The target was the 4'-phosphopantetheinyl transferase Sfp from Flavobacteriaceae, or possibly one domain of it, with the sequence: MTAVYYTKCEQLPSHSFEKGVSLLPKKMQERLRKYTRWQDAHSFLYGKLLLKEAISQFGYNESLECLQKNKYGKPYFVNSDFGFNISHSGEYIVCAISTDEKQNLGIDIEEIKPLIMEGFKKVFSIEEKKQIKTYDNFYTFWTRKEAIVKADGRGLYIPLNTINTLSLSVMLENKKYNLYPVDIDENYIIYMATSISLEKDIQCFYQQPIQCIH

The starting design was a minibinder of 67 residues: MRTYTSGDYWDKTEPTDDDPDPDAAITVVLLEGDPDSPESTWLMTDPDGNEREATFVEFRGRVRLIE

Predicted starting complex, target first:
């Protein structure tokens, strides 16, 4: 079973924000209080609470207090029966969760925005560059590469130019990855990556992990 | 030679003055060029001590940096 949960990361009234913070482990509360920008504090809060909700919806009870990081910083749970990965861009946070892919699950979301593409020449293969004519094309290849390096778990330490994403079946070193488009908002590009082949279309579920009633 | 500390790539958050997360932050060294120039090159060292060169956009587009 594999799904994507998503939410909109809106600025909260103070009482709703503090209520949400109180649901986090104390170490995470301390971490959150160090952010100076409200956008970072909200992104952190929404991301952790969305993960908690996704775990519960899948029928599991792993506590955020048990969250670990690999030596490259990728979050995981020890001996869990599921994999997960989180991404944030613009107003959205997405959480991929899977019982089929426990280790090599990655997701990336990117808002389609104008940018100066010349600075990214070394990121793409020659073949990919020939197909980049719009910002949509750019974010398609960029998001595919990011999803794969996140699935691998080494993140920033993987050179993006070593990954060719012309196909939805992609090799990184001697390991095959599969890419799945995820459709939430036409102004965003979203890809999920796995090392195993998934048989079904990816279902997406909107969740509001924070009660902002007041 | 300038050394920078990244924010948390996995949470996509900006670094704090007190270090954003010592287990997730990376240290990168500017090798050549202006740190804000697309032409700049950087040295990245992984947790096992392996070094690689990286381009400006691999950091400035994926994490935020503080000096």
């Amino acid at each position: 079973m594999t799904a994507v949960y998503y939410t909109k990361c809106e600025q909260l009234p103070s009482h709703s924000f503090e209520k949400g913070v109180s649901l986090l482990p104390k170490k995470m509360q301390e971490r959150l209080r160090k952010y100076t920008r409200w956008q970072d504090a909200h992104s952190f809060l929404y991301g952790k609470l969305l993960l908690k909700e996704a775990i519960s919806q899948f029928g599991y009870n792993e506590s955020l207090e048990c969250l670990q990081k690999n030596k490259y910083g990728k979050p995981y749970f020890v001996n869990s029966d599921f994999g997960f990965n989180i991404s944030h861009s613009g107003e959205y946070i997405v959480c991929a969760i899977s019982t089929d892919e426990k280790q090599n699950l990655g997701i990336d979301i990117e808002e389609i925005k104008p940018l100066i593409m010349e600075g990214f020449k070394k990121v793409f293969s020659i073949e990919e560059k020939k197909q980049i004519k719009t910002y949509d094309n750019f974010y398609t290849f960029w998001t595919r590469k990011e999803a794969i390096v996140k699935a691998d778990g080494r993140g920033l330490y993987i050179p993006l130019n070593t990954i060719n994403t012309l196909s939805l079946s992609v090799m990184l070193e001697n390991k095959k990855y599969n890419l799945y488009p995820v459709d939430i908002d036409e102004n965003y590009i979203i890809y999920m990556a796995t090392s195993i082949s998934l048989e079904k279309d990816i279902q997406c579920f909107y969740q509001q992990p924070i009660q902002c009633i007041h | 030679m300038r050394t920078y500390t990244s924010g948390d790539y996995w949470d996509k958050t900006e670094p704090t003055d007190d270090d954003p997360d010592p287990d997730a932050a990376i240290t990168v060294v500017l090798l050549e060029g202006d740190p804000d120039s697309p032409e700049s090159t950087w040295l990245m060292t992984d947790p096992d001590g392996n070094e690689r060169e990286a381009t400006f956009v691999e950091f400035r587009g994926r994490v935020r940096l503080i000096e």

The site combined aromatic and aliphatic target residues, including Y72, F120, L156 and Y157, with basic ones such as R31, K69 and K71 and the acidic D108 and E110. In the starting complex, Y9 and W10 of the binder's first helix lay against target K150 and G155, while binder loops and strands gathered around target Y157. All structures, and all verdicts on whether binding rose, fell or held, came from computation rather than measurement. Each candidate was made from, and compared with, the best design so far, termed the incumbent.

## Candidate 1: E14N + R62M

According to the prediction, E14N + R62M made the binder far worse at holding the target. Binder loop residue E14 had formed a salt bridge with target R37, whereas R62, in strand 5, had no lasting partner. The variant could not be placed reliably, so the cause remained unresolved, and the starting design was retained.

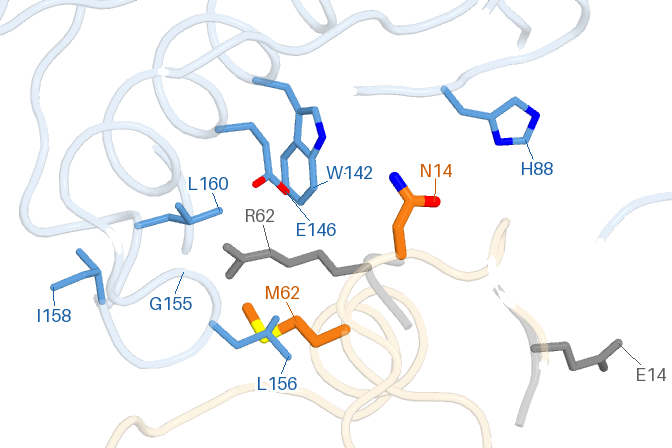
E14N + R62M is laid onto the earlier pose, with old side chains gray, new ones orange and target residues, including H88, W142 and E146, blue. Here and below, any dashes link polar atoms that lie close in one sampled model; only those that persist from model to model count as bonds in the text.

## Candidate 2: K12D + L43R

Given K12D + L43R, the variant was expected to surpass the incumbent in binding, and both replacements were carried forward. Binder loop residue K12 had paired with target D108 and E110; D12 only grazed target H88, and binder R60 now paired with D108. Position 43, in strand 3, engaged the target in neither form. The exchange of charged partners may have helped, but neither replacement was tested alone.

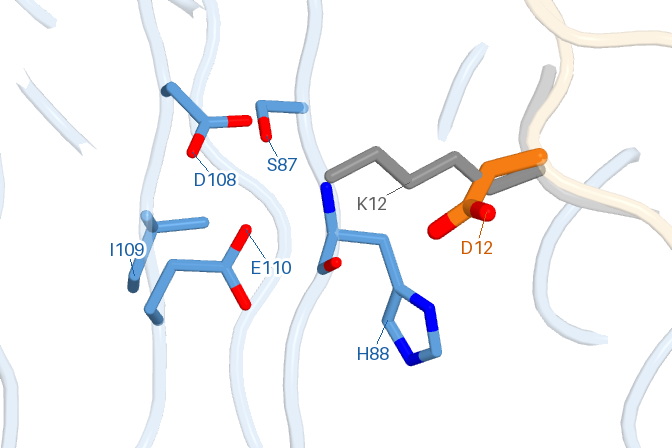
K12D is shown with target H88, D108 and E110.

## Candidate 3: D8E + D21Q

Computed binding strength for D8E + D21Q was lower than for the incumbent, which was kept. Binder D8, in helix 1, and loop residue D21 had each formed salt bridges with target R31 and K69, and neither successor maintained contact. Lengthening one acid and neutralizing the other probably spoiled the match to this basic patch.

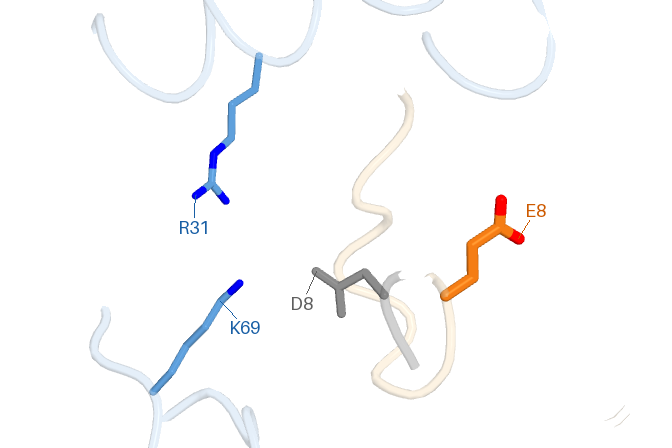
D8E is shown with target R31 and K69.

## Candidate 4: V28A + G33D + S37D

V28A + G33D + S37D was predicted to make the binder far better at holding the target, and this variant became the incumbent. Position 28, in strand 2, and loop positions 33 and 37 lacked persistent target contacts before and after. The pose shifted, however, bringing binder Y4 against target L156 and letting the backbones of binder D11 and D12 hydrogen-bond to target H88. The benefit was presumably indirect and could not be assigned to one replacement.

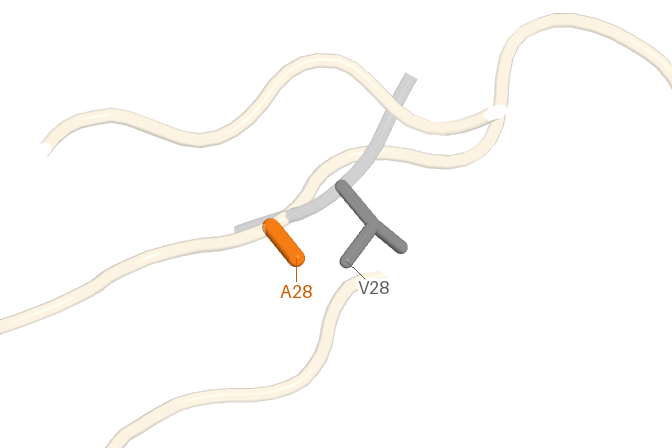
V28A is shown, with no target residue near enough to draw.

## Candidate 5: A25S + R60D

With A25S + R60D, both in loops, the variant was expected roughly to equal the incumbent in binding, and it was not adopted. Binder S25 stayed against target Y72 and added a hydrogen bond to the K71 backbone. Binder R60 had paired with target E110 and hydrogen-bonded to S89, E111 and Y139; D60 sat near the like-charged E110 but paired with target K113. Gains and losses appeared to cancel.

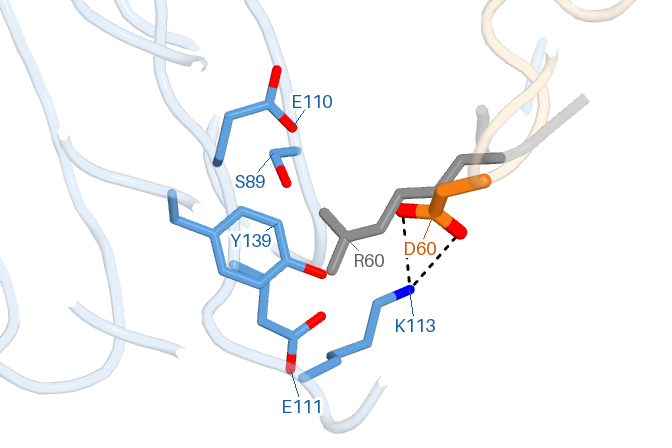
R60D is shown with target E110, K113 and Y139.

## Candidate 6: R62K

Modelled binding for R62K seemed level with that of the incumbent, which remained. Arginine and lysine at this strand 5 position both merely brushed target H88, consistent with a neutral exchange of basic side chains.

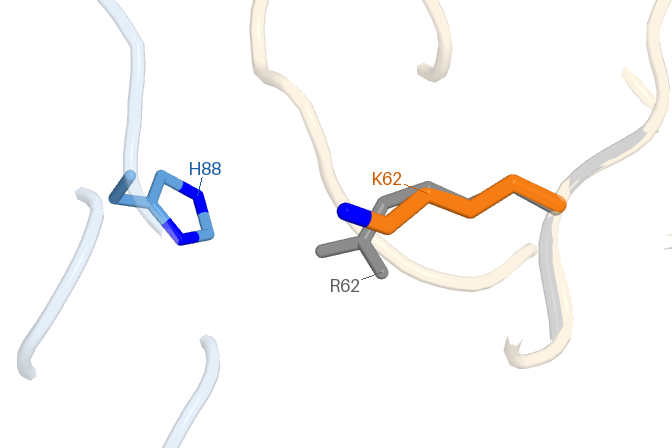
R62K is shown with target H88.

## Candidate 7: D11N + E14K + M44L

According to the prediction, D11N + E14K + M44L greatly weakened the binder's hold, and it was discarded. In helix 1, binder D11 had paired with target R31 and hydrogen-bonded to Y35; N11 remained against target F44 but bonded to K48 instead. Binder K14 placed a positive charge beside target R37, while position 44, in strand 3, stayed marginal. Poorer charge complementarity was a plausible cause, although the pose also shifted.

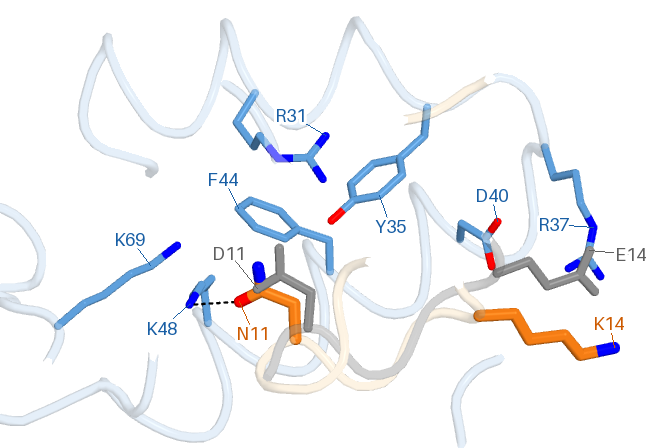
D11N + E14K is shown with target R31, Y35, R37, F44 and K48.

## Candidate 8: T13S + E14G + A25P

Given T13S + E14G + A25P, the variant was expected to fall far short of the incumbent in binding, and it was set aside. These binder loop positions had rested against target Y35 and D40, against R37, and against Y72, respectively. All these contacts vanished in a different pose. Glycine loosens a backbone and proline constrains it, so altered loop geometry may have contributed, but no single replacement could be blamed.

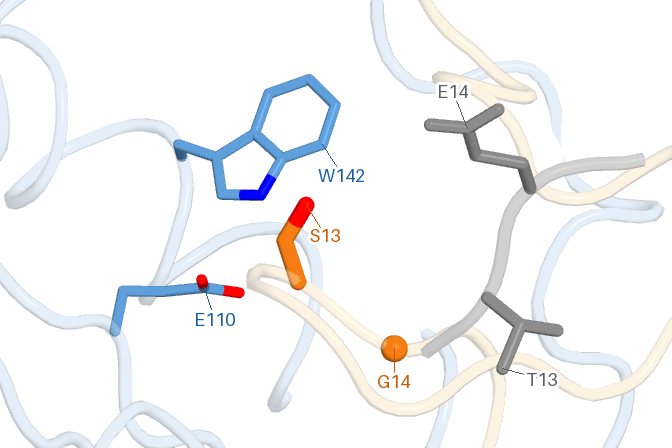
T13S + E14G is shown with target E110 and W142, the old binder laid onto the new pose.

## Candidate 9: R60K + L65I

Predicted binding for R60K + L65I was about level with the incumbent's, and neither replacement was kept. Binder K60 preserved the salt bridge to target E110, though not the hydrogen bonds to S89 and Y139. In strand 5, I65 lost target Y157 but retained packing against P159 and a main-chain hydrogen bond with L160. Both conservative exchanges apparently preserved enough of the original chemistry.

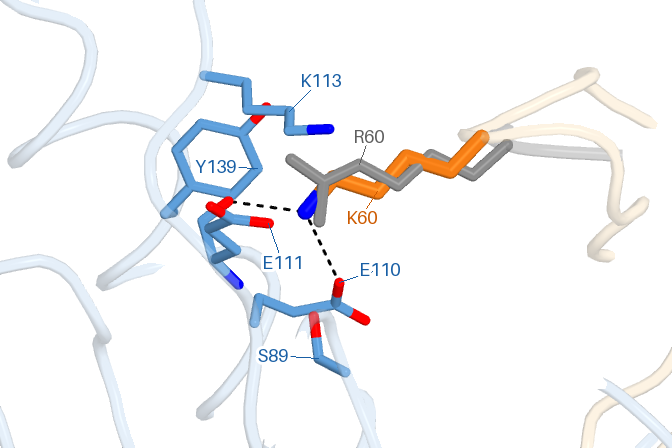
R60K is shown with target S89, E110, E111 and Y139.

## Candidate 10: Y4I + D48E

Y4I + D48E was computed to leave the binder much worse at holding the target, so the incumbent stood. In strand 1, binder Y4 had lain against target L156, a contact that I4 did not sustain. Loop residue 48 kept its salt bridge to target K71 as glutamate. The pose shifted, and loss of the aromatic contact was a plausible, though unisolated, cause.

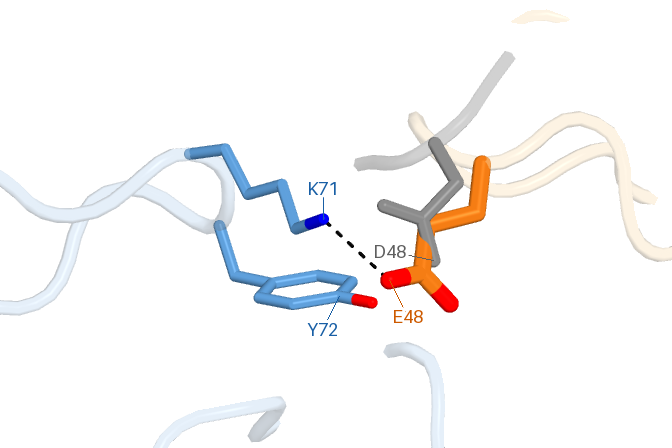
D48E is shown with target K71 and Y72, the old binder laid onto the new pose.

## Candidate 11: R60S

With R60S, the variant was expected approximately to match the incumbent in binding, and it was not carried forward. Serine gave up the arginine's network with target S89, E110, E111 and Y139 and scarcely reached K113, while binder E39 gained contacts with target F120 and K121. Together with the aspartate and lysine variants, this suggested that the network was dispensable or readily compensated.

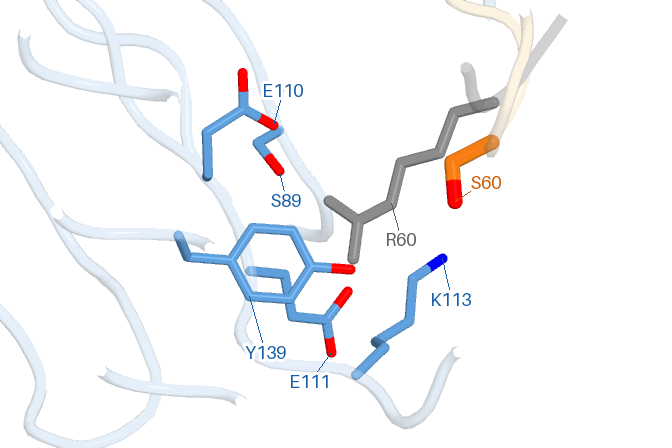
R60S is shown with target E110, K113 and Y139.

## Candidate 12: D12K + D37S

Computed binding for D12K + D37S was far weaker than for the incumbent, which was retained. Binder D12 had lain against target H88 and bonded to it through the backbone, while D37 had no stable partner. No reliable pose emerged to explain the decline. Both replacements restored starting residues, suggesting that at least one of these acids mattered in the incumbent.

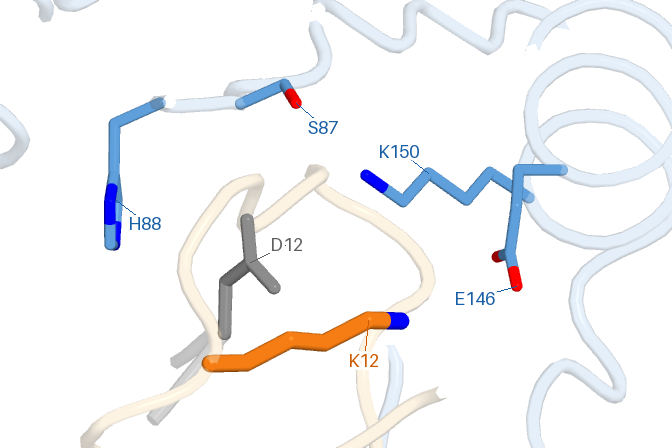
D12K is laid onto the earlier pose, with target S87, H88, E146 and K150.

## Candidate 13: D12H + R62L

According to the prediction, D12H + R62L made the binder's hold far poorer, and it was rejected. Both original residues had adjoined target H88, D12 closely and R62 only lightly. The variant removed their charges, but its placement was too uncertain for contacts to explain the result.

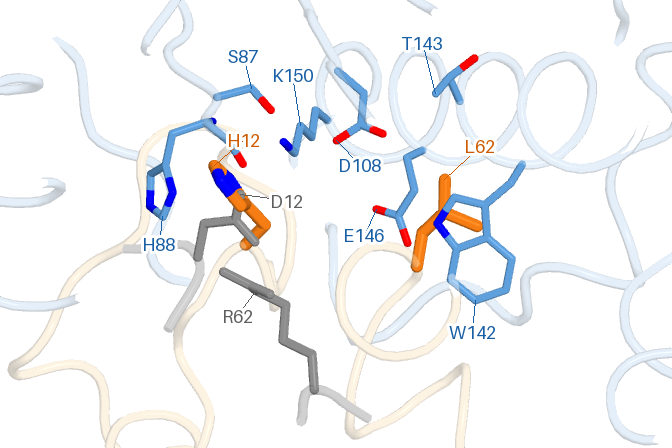
D12H + R62L is laid onto the earlier pose, with target H88, D108, W142 and E146.

## Candidate 14: R62L + I66L

Given R62L + I66L, both in strand 5, the variant was expected to bind much less well than the incumbent, and it was dropped. In a shifted pose, binder L62 lay against target F120, F138 and W142, and position 66 moved from target K122 and V123 to K113 and Y139. Binder E39 lost target K122, and binder F56 lost L156. The new hydrophobic packing may have come at the expense of the wider interface.

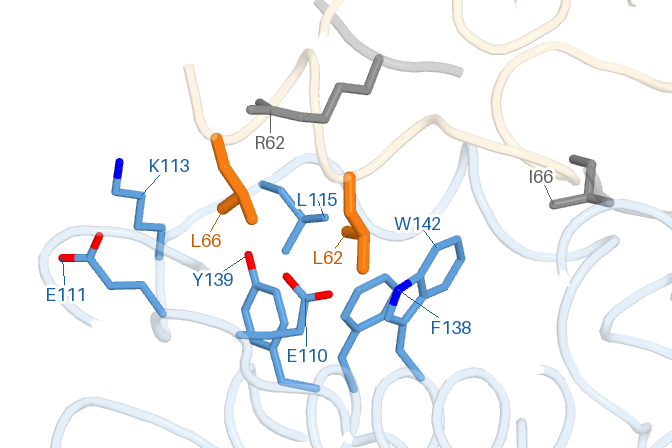
R62L + I66L is shown with target K113, F138, Y139 and W142, the old binder laid onto the new pose.

## Candidate 15: E14G

Predicted binding strength for E14G was higher than for the incumbent, and the replacement was adopted. Glycine abandoned the loop's salt bridge to target R37, while binder F59 gained contact with target F138. A more flexible loop may have let the binder settle better, although the contacts did not establish this. Loss of the R37 bridge alone was therefore unlikely to explain the earlier declines involving position 14.

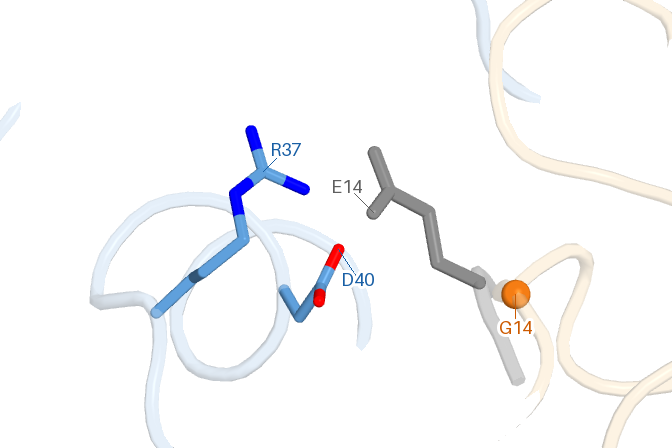
E14G is shown with target R37 and D40.

## The resulting design

The best design overall carried K12D + E14G + V28A + G33D + S37D + L43R. It had a confidently modelled interface and was predicted to bind far better than the start. Its sequence was: MRTYTSGDYWDDTGPTDDDPDPDAAITAVLLEDDPDDPESTWRMTDPDGNEREATFVEFRGRVRLIE

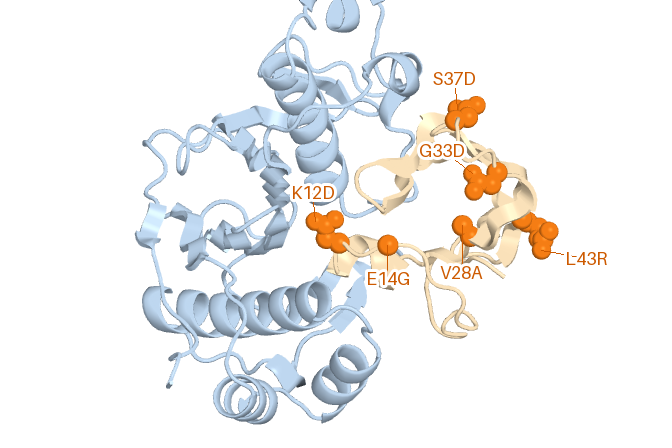
The final complex is shown with the target pale blue, the binder pale orange and side chains differing from the start as orange spheres.

The predictions favored a binder built around aromatic contacts: Y9 and W10 against target K150 and G155, Y4 and F56 against target L156, and F59, with the aliphatic V57, against target F120 and W142. Of these, only Y4 was varied, so their importance was inferred mainly from structure. Aspartates were favored at binder positions 8 and 11, facing target R31, and at 12, beside target H88. Glycine was preferred to glutamate at 14, whereas position 60 tolerated basic, acidic and small polar side chains.

The predictions disfavored candidates that put a hydrophobic residue at binder position 62, lysine or histidine in place of D12, or isoleucine in place of Y4, as well as those disturbing the acids facing target R31 or the loop contacts of T13 and A25. Each of these cautions rested on combined replacements.